# Interface changes in a minibinder against a halobacterial N-acetyltransferase

Target, an N-acetyltransferase from Halobacteria: MELAVREAVAGDAHDVRDVHLTSIEGLAGQAYTDEQIRAWAHDRDPEQYPIDSEKTVFLVAEHDEEIVGFGWMKPNADDYFRADIDGEITAIYVHPTVARNGIGTRIYDELEARAVRAGITSLGLWASLNAVPFYQAQGYARVTDHVHEYHGKTLTLVEMKNRSVR

Starting minibinder, 65 residues: GLEEIAAKMQSLIEEIRKLYKEKGGDQALIRFLYYQLGYLFKNYPISPELKDDAQDVFALQDRNF

Here is the predicted structure of the unmutated complex.
């Protein structure tokens, strides 16, 4: 049984949406209330994911031919970050049934490798509270807290930066 | 026509970006704008460039892990 990380294709969109929602529902409960999780895991149109955008590097992880994780980065970070950074990791999500198998790290490592090849030396992101330890292990440091709203509920997120991406 | 739909989508995209830059925007307004943008995105053909811009703005809802 093999794990592979590859570029996403348009046909992956429904599986991406399913992993996205299932990941939030399955992994966020130690950090957020059920109401916050329900708001965060709102339904999404699969075609809204920027899978074939030239502005993103969008990857999926397959295990036994099933998509079990995904993530994407933007080589040019949006100007919403307080930190001065080159690129951003916009999302990394992994299905709860495989969350302890290092798949998140595999997705992150490939996104970071793509960023390095593009000449990026700093990356930023907004982490959910439950994800902060994962990014600290990758060398990210806290910048500030943000209060973000999902469908009428507020969640605390943490802006984090890694200035030494190599 | 389709030109008016594209112009409306561009306006919605610009307003959502503005609200995220200005912080503290009305949450009901933000949801209303996303709802309108999502409806147009789903129900009308759009250029690849406009699709890319809309997807960029939808991704603002997914900035956590």
């Amino acid at each position: 049984m093999e794990l592979a990380v590859r570029e996403a294709v348009a046909g992956d969109a429904h599986d991406v949406r399913d992993v996205h929602l299932t990941s939030i529902e399955g992994l966020a409960g130690q950090a957020y209330t059920d109401e916050q999780i329900r708001a965060w895991a709102h339904d999404r149109d699969p075609e809204q994911y920027p899978i074939d955008s030239e502005k993103t590097v969008f990857l999926v992880a397959e295990h036994d031919e099933e998509i079990v994780g995904f993530g994407w980065m933007k080589p040019n970070a949006d100007d919403y970050f307080r930190a001065d950074i080159d690129g951003e990791i916009t999302a990394i999500y992994v299905h709860p049934t495989v969350a302890r198998n290092g798949i998140g790290t595999r997705i992150y490592d490939e996104l970071e490798a793509r960023a390095v090849r593009a000449g990026i030396t700093s990356l930023g992101l907004w982490a959910s509270l439950n994800a902060v330890p994962f990014y600290q292990a990758q060398g990210y440091a806290r910048v500030t807290d943000h209060v973000h709203e999902y469908h009428g509920k507020t969640l605390t997120l943490v802006e984090m930066k890694n200035r030494s991406v190599r | 026509g389709l030109e008016e739909i594209a112009a409306k989508m561009q306006s919605l995209i610009e307003e959502i970006r503005k609200l995220y830059k200005e912080k503290g925007g009305d949450q009901a307004l933000i949801r209303f704008l996303y709802y309108q943008l999502g409806y147009l995105f789903k129900n009308y053909p759009i250029s690849p460039e406009l699709k890319d811009d809309a997807q960029d703005v939808f991704a603002l809802q997914d900035r956590n892990f």

The binder meets the target mainly through helix 3 and a short C-terminal tail, residues 63 to 65. The helix runs from the target's Glu47–Lys55 segment past Lys74 and Trp72 to His20 and Arg44, while the tail reaches among aromatic target residues, including Trp126 and Tyr150. Binder helices 1 and 2 add contacts with target Asp79, Tyr80, His148 and Glu149. All structures and binding effects described here are computed, not measured.

Each trial alters the working design, the best so far, and is compared with it. Changes always refer to binder residues.

## Helix 3 and the C-terminal tail

Trial 1 combines D56E and A59V, and the predicted binding outlook is negative. In helix 3, binder Asp56 forms a salt bridge with target Lys74, and binder Ala59 rests against target Trp72. Both replacements add bulk and may crowd this face, but the variant cannot be placed reliably, so its contacts are unknown.

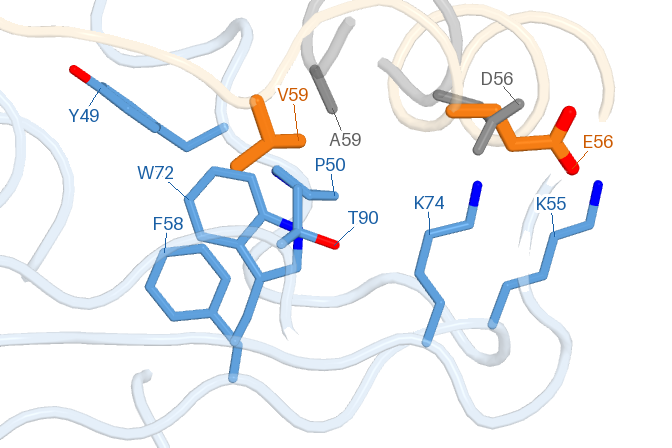
A59V and D56E overlaid on the earlier pose near target Trp72 and Lys74, with old side chains gray, new ones orange and target residues blue. Dashes in these pictures mark polar contacts in a single prediction; only those that persist from model to model count as bonds in the text.

For D62S with F65S, trial 2, the computed effect is a decrease in binding. Binder Asp62 pairs with target Arg44, while the binder's terminal Phe65 lies against target Ile92 and Tyr135. Serine supplies neither the charge nor the ring. No dependable pose emerges, and either loss could be responsible.

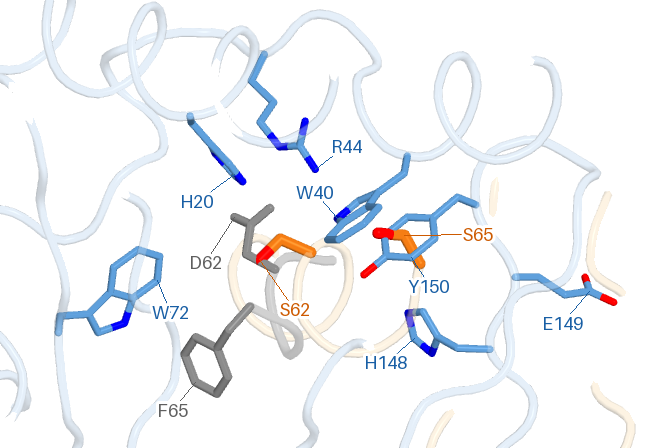
F65S and D62S overlaid on the earlier pose, with target His20, Trp40, Arg44 and Trp72.

In the D53E and D62E variant of trial 3, the modelled interaction is strengthened. Binder residue 53 keeps its salt bridge to target Lys55. Binder Glu62 retains the bridge to target Arg44 and adds a hydrogen bond to target His20, plausibly through its longer reach, although neither change is tested alone. Elsewhere, target His148 gains a backbone hydrogen bond from binder Gln61 and loses its packing with binder Tyr20. Both changes enter the working design.

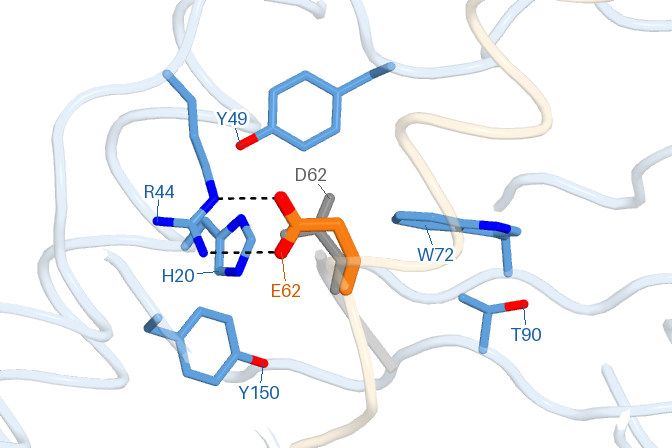
D62E among target His20, Arg44 and Trp72.

It would seem that F41G with F65Q, trial 4, leaves predicted affinity far lower. Binder Phe41, in helix 2, covers target Glu47 and Gln48, and binder Phe65 now sits against target Leu27 and Tyr93. The variant has no reliable placement. Removing two rings sacrifices nonpolar surface, and glycine may also loosen the helix.

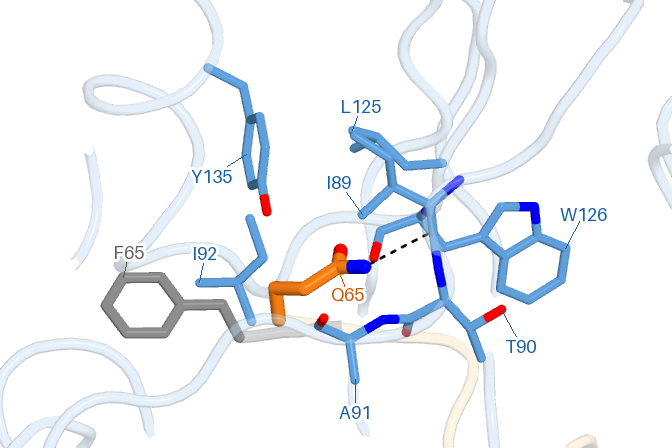
F65Q with target Ile92, Trp126 and Tyr135.

Trial 5 pairs R63E with F65R, and the predicted outlook is strongly negative. Binder Arg63 lies along target Trp126 and Leu157 in the working design. The changes reverse its charge and put a cation in place of the terminal ring. Either could unsettle the tail, but the new geometry is uncertain.

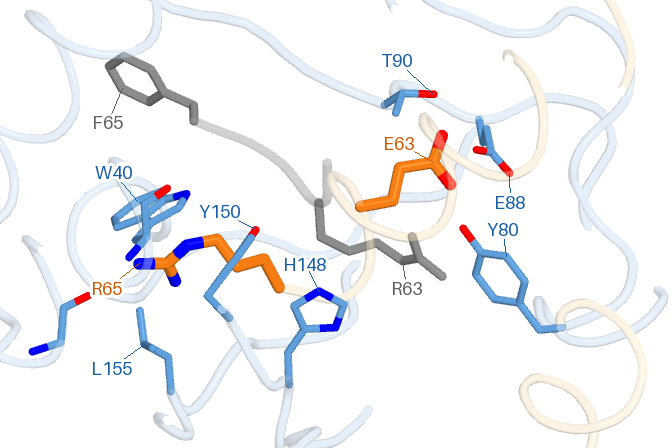
F65R and R63E overlaid on the earlier pose, with target Trp40, Tyr80 and Glu88.

For R31E with F65Y, trial 6, computed binding shows a large decrease. Binder Arg31, in helix 2, forms a salt bridge with target Glu149 and touches target His151, so a glutamate here may be repelled. Tyrosine adds only a hydroxyl to the terminal ring, but its share cannot be separated, and the complex is not confidently modelled.

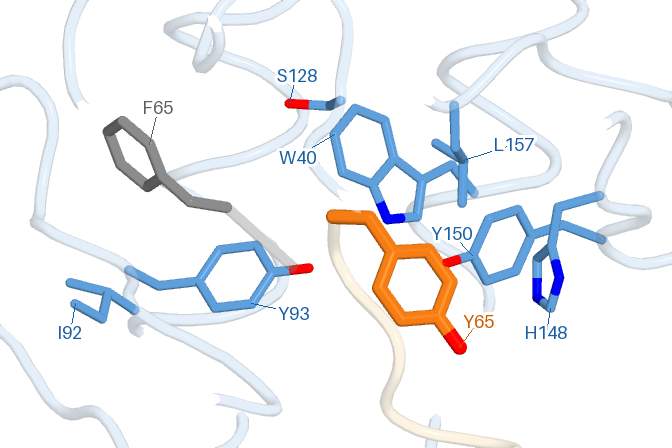
F65Y overlaid on the earlier pose, with target Ile92, Tyr93 and Ser128.

In the E62K and F65Y variant of trial 7, the predicted interaction is greatly weakened. Lysine would place a positive charge where binder Glu62 pairs with target Arg44, a plausible penalty, though no trustworthy pose confirms it. F65Y again has a companion change, leaving its own effect open.

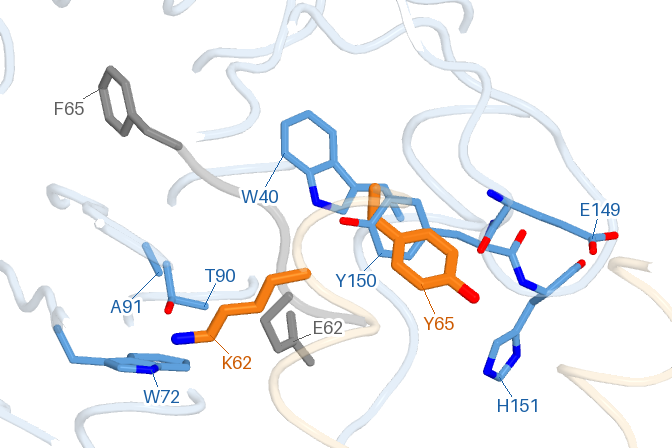
F65Y and E62K overlaid on the earlier pose, with target Trp40, Trp72 and Tyr150.

## Helix 1 and the length of helix 3

Trial 8, Y20E with F58S, appears to leave predicted affinity lower. Binder Tyr20 only grazes target Tyr80 and His148, while binder Phe58 leans on target Gln48. Neither replacement holds a consistent contact, and the binder adopts a different pose, suggesting that one or both rings help to orient it.

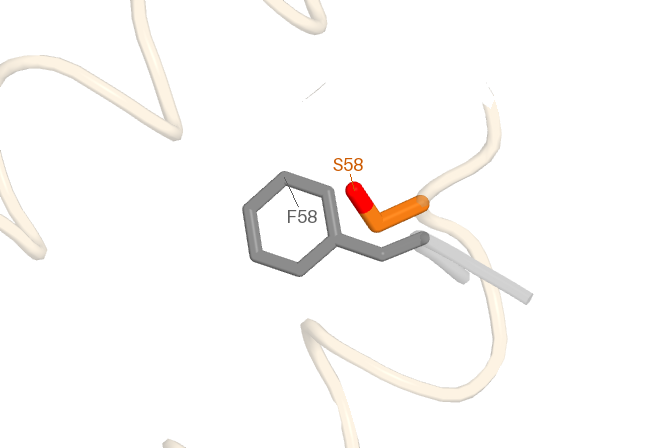
F58S, with the old binder overlaid on the new pose and no target residue close enough to draw.

Trial 9 brings together Y20L, D52Y and E62P, with a strongly negative computed outlook. Binder Asp52 hydrogen-bonds to target Ser53 and pairs with target Lys55. The variant lacks both this carboxylate and the one facing target Arg44, and proline may distort the end of helix 3. Its binding mode is unresolved.

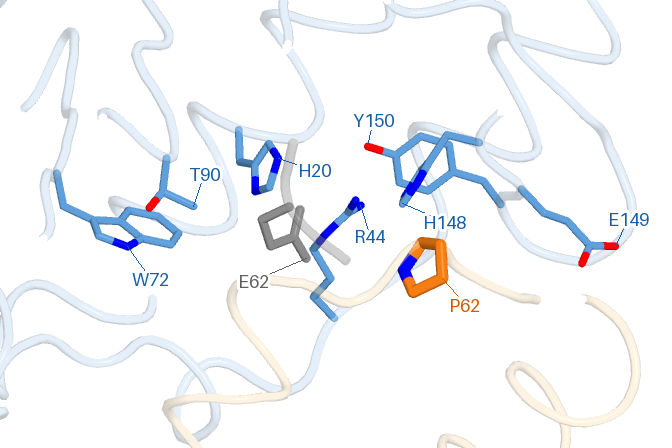
E62P overlaid on the earlier pose, with target His20, Arg44 and Trp72.

For Q55E, Q61M and F65R, trial 10, the predicted effect is a large decrease in binding. Binder Gln55 hydrogen-bonds to the backbone of target Glu47 and Tyr49, and glutamate lacks its amide donor. Binder Gln61 engages target His148 and Tyr150 through backbone atoms that methionine retains. Without a dependable pose, these changes cannot be weighed against the loss of the terminal ring.

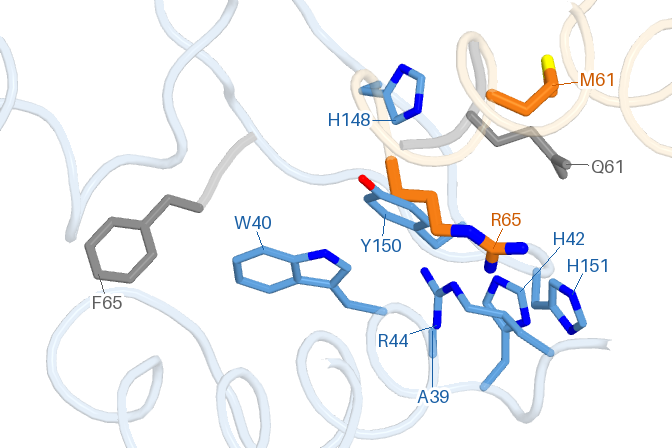
F65R and Q61M overlaid on the earlier pose, with target Trp40, Arg44, His148 and Tyr150.

In the D56Y and N64L variant of trial 11, the modelled interaction is weakened. Binder Tyr56 touches target Lys74 and hydrogen-bonds to target Asp78, but the salt bridge is gone. Binder residue 64 trades hydrogen bonds with target Thr90 and Tyr135 for packing against target Trp40, Tyr150 and Leu157 and a backbone bond to target Tyr93. Binder Arg31 also leaves target His151. The gains apparently do not repay the losses.

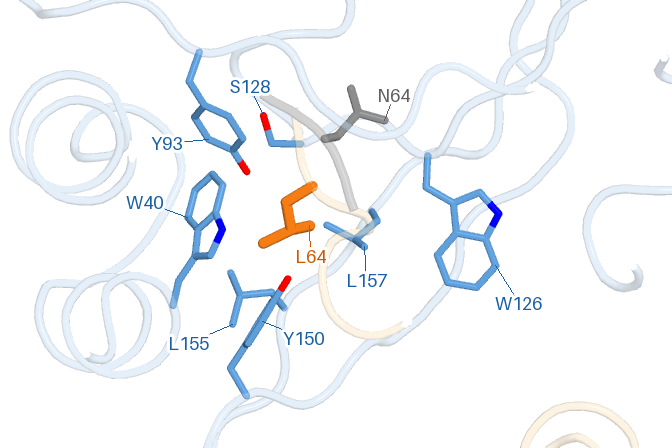
N64L among target Trp40, Tyr93, Tyr150 and Leu157.

It would seem that K21T, E62R and F65L, trial 12, leave expected affinity much lower. The changes remove the binder's salt-bridge partners for target Asp79 and Arg44, and shrink the terminal side chain. Repulsion between the new arginine and target Arg44 is plausible, but the variant cannot be positioned with confidence.

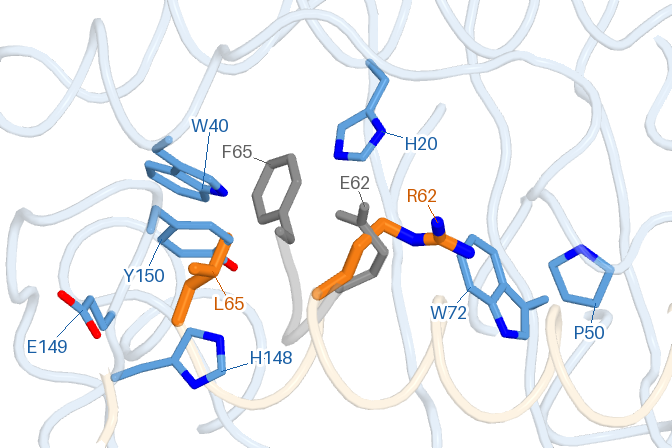
F65L and E62R overlaid on the earlier pose, with target His20, Trp40, Trp72 and Tyr150.

## The target loop around Pro50 and Ser53

Trial 13 combines P48Q and Q55F, and the predicted binding outlook is positive. Binder Pro48 has no persistent contact, whereas the new glutamine hydrogen-bonds to the backbone of target Asp52 and touches target Glu54. Binder Phe55 gives up the old hydrogen bonds but spreads across target Gln48, Tyr49, Pro50, Asp52 and Ser53, suggesting that this loop accommodates a broad, flat ring. Binder Asp52 engages the loop more fully, binder Arg17 gains a salt bridge to target Asp78, and binder Phe41 loses its contacts. Both changes are carried forward, with their separate contributions unknown.

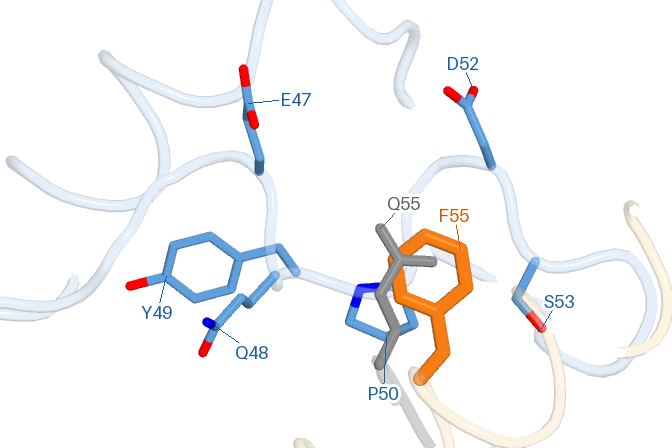
Q55F beside target Gln48, Tyr49, Pro50, Asp52 and Ser53.

For R17H, Y20D and D52Y, trial 14, computed binding decreases sharply. Histidine is unlikely to sustain the salt bridge to target Asp78. Tyrosine may be too large to replace binder Asp52, which hydrogen-bonds to target Ser53 and the backbone of target Glu54. Binder Tyr20 has only a marginal contact to lose. No reliable pose is available to test these readings.

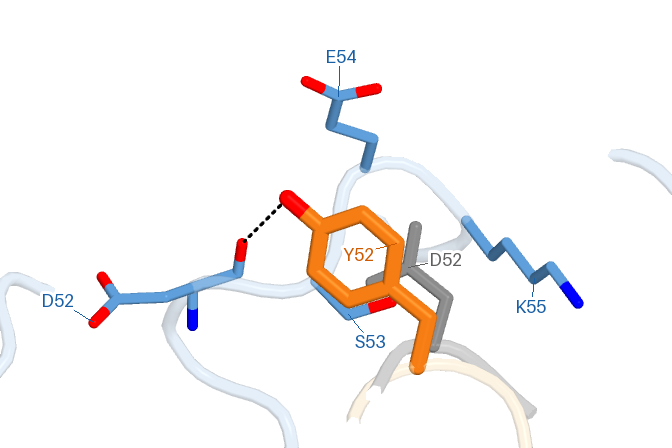
D52Y beside target Asp52, Ser53, Glu54 and Lys55.

## The surfaces around target Trp126, Tyr80 and Arg44

In the K8E, N64P and F65H variant of trial 15, the predicted interaction is strengthened. Beforehand, binder Asn64 touches target Trp126, and the last two binder residues make backbone hydrogen bonds along target His148 and Glu149. Binder Pro64 instead nestles against target Trp126, His146, His148 and Leu157, while binder His65 lies on target Tyr80. Proline's rigid, nonpolar ring may steady the tail on this surface, although it is not tested alone. Binder residue 8 has no lasting target contact in either form. All three changes join the working design.

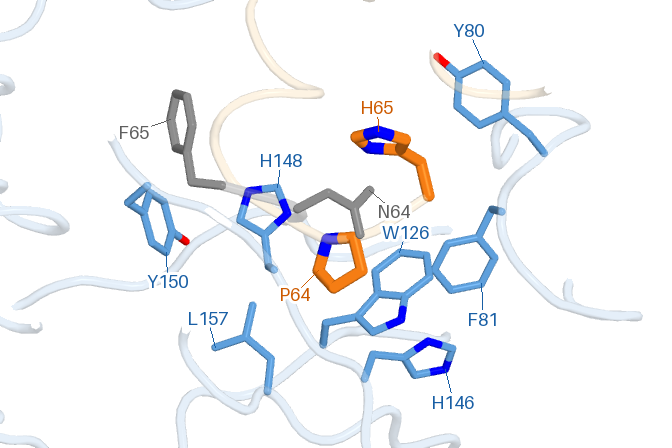
N64P and F65H with target Tyr80, Trp126, His146, His148 and Leu157.

Trial 16, L60R with E62D, appears to leave computed affinity lower. Binder residue 60 exchanges packing on target Tyr80 for a salt bridge with target Asp79. Binder Asp62 still pairs with target Arg44 but lacks the backbone hydrogen bond to target Tyr150. Binder Ala59 gains contact with target Trp72, while binder Asp56 loses a bridge to target Lys55. The new ion pair may be a poor substitute for nonpolar packing.

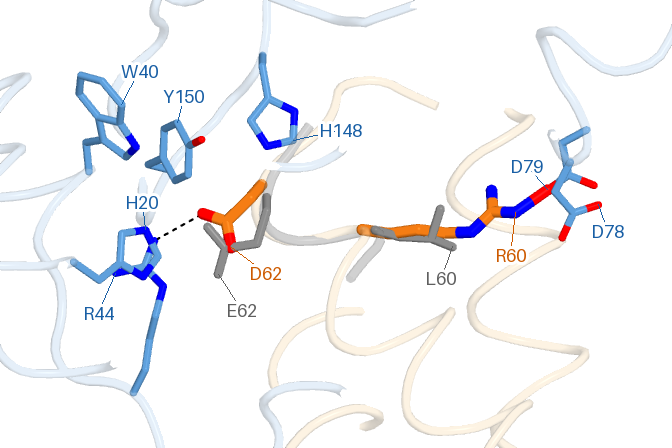
E62D and L60R with target Arg44, Asp78, Asp79 and Tyr150.

Trial 17 restores two starting residues through E53D and E62D, and the predicted outlook is negative. Binder Asp53 gains a salt bridge to target Lys55, which the glutamate no longer makes. Binder Asp62 keeps both existing contacts and adds a hydrogen bond to target Tyr150. Binder Arg63 loses a bridge to target Asp78, but otherwise the contacts do not explain the result.

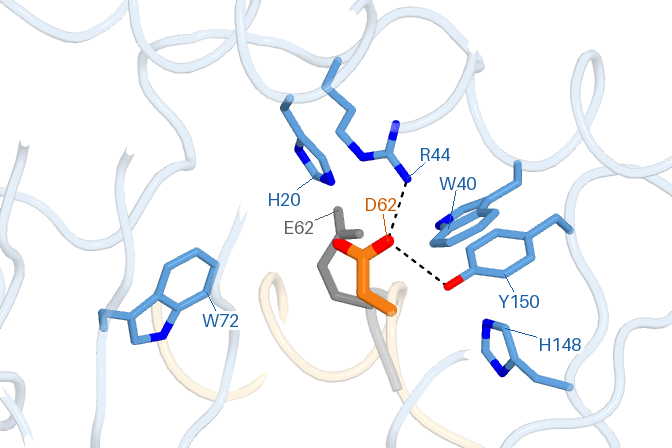
E62D among target His20, Arg44, Trp72 and Tyr150.

For E53D with L60R, trial 18, the modelled effect is a decrease in binding. Binder Arg60 pairs with target Asp78 and Asp79, and binder Asp53 with target Lys55. However, the leucine's contact with target Tyr80 disappears, as does the bridge from binder Asp56 to target Lys55. Stripping water from the newly paired charges may offset their attraction.

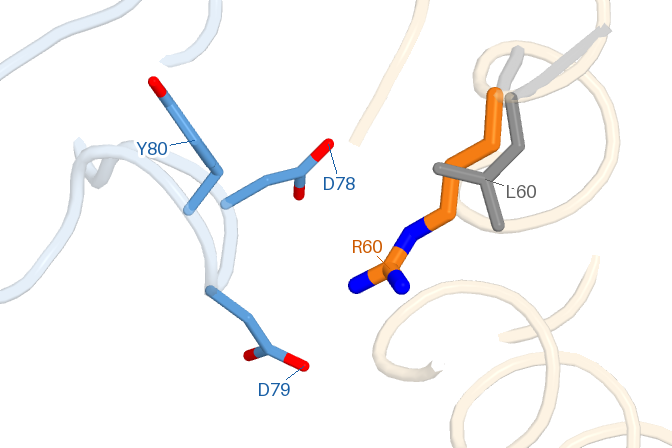
L60R beside target Asp78, Asp79 and Tyr80.

In the Y20R and E62D variant of trial 19, the predicted interaction is greatly weakened. Binder Tyr20 has no stable contact at this stage, and arginine merely brushes target His148. Binder Asp62 preserves the links to target Arg44 and Tyr150. The pose shifts, but the local contacts do not account for so large a loss.

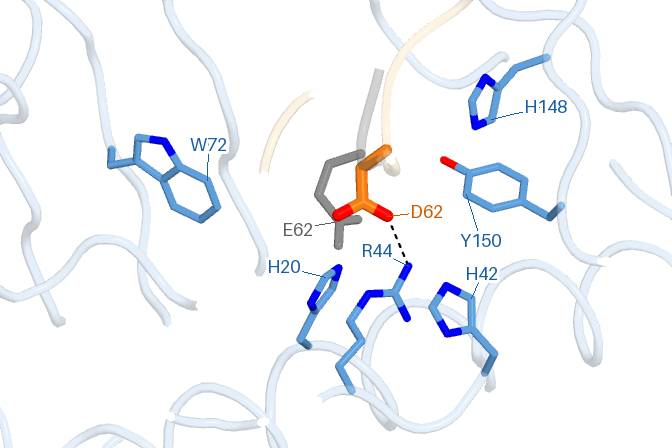
E62D with target His20, Arg44, His148 and Tyr150.

## What the target wants from a binder

The best design overall comes from trial 15 and carries K8E, P48Q, D53E, Q55F, D62E, N64P and F65H. It is predicted to bind far better than the starting design, and its interface is modelled with confidence.

Final sequence: GLEEIAAEMQSLIEEIRKLYKEKGGDQALIRFLYYQLGYLFKNYPISQELKDEAFDVFALQERPH

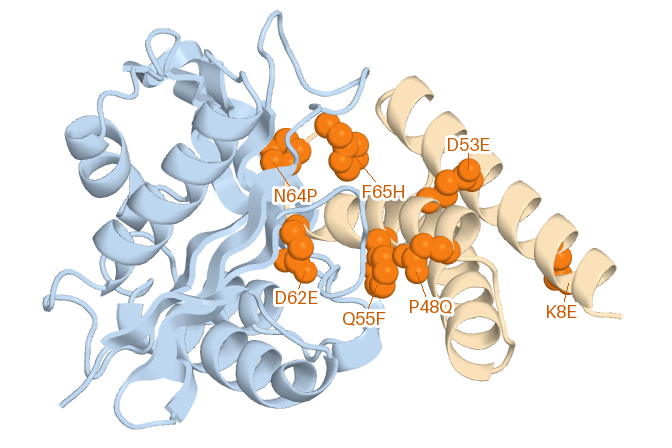
The whole final complex, with the target pale blue, the binder pale orange and side chains that differ from the start as orange spheres.

The predictions favor an interface carried by helix 3 and the tail, although every preference is inferred from changes made in groups. Against the target's Gln48–Lys55 segment, they favor hydrogen-bonding groups at binder Gln48 and Asp52 and aromatic rings at binder positions 55 and 58. Further along, they favor aspartate at 56 for target Lys55 and Lys74, a small residue at 59, leucine at 60 for target Tyr80, and glutamate at 62 for target Arg44. Binder Lys21 and Arg63 complement target Asp79, Asp78 and Glu88. The favored tail ends in proline on the target's Trp126 surface and histidine against target Tyr80.

The predictions disfavor variants that shorten, neutralize or reverse the acid at binder position 62, put tyrosine at 52 or 56, or put arginine at 60. Of the replacements tried at 65, only histidine, accompanied by Pro64 and Glu8, appears in an improved design. Additional salt bridges do not reliably raise predicted affinity, particularly where they displace existing packing or another ion pair.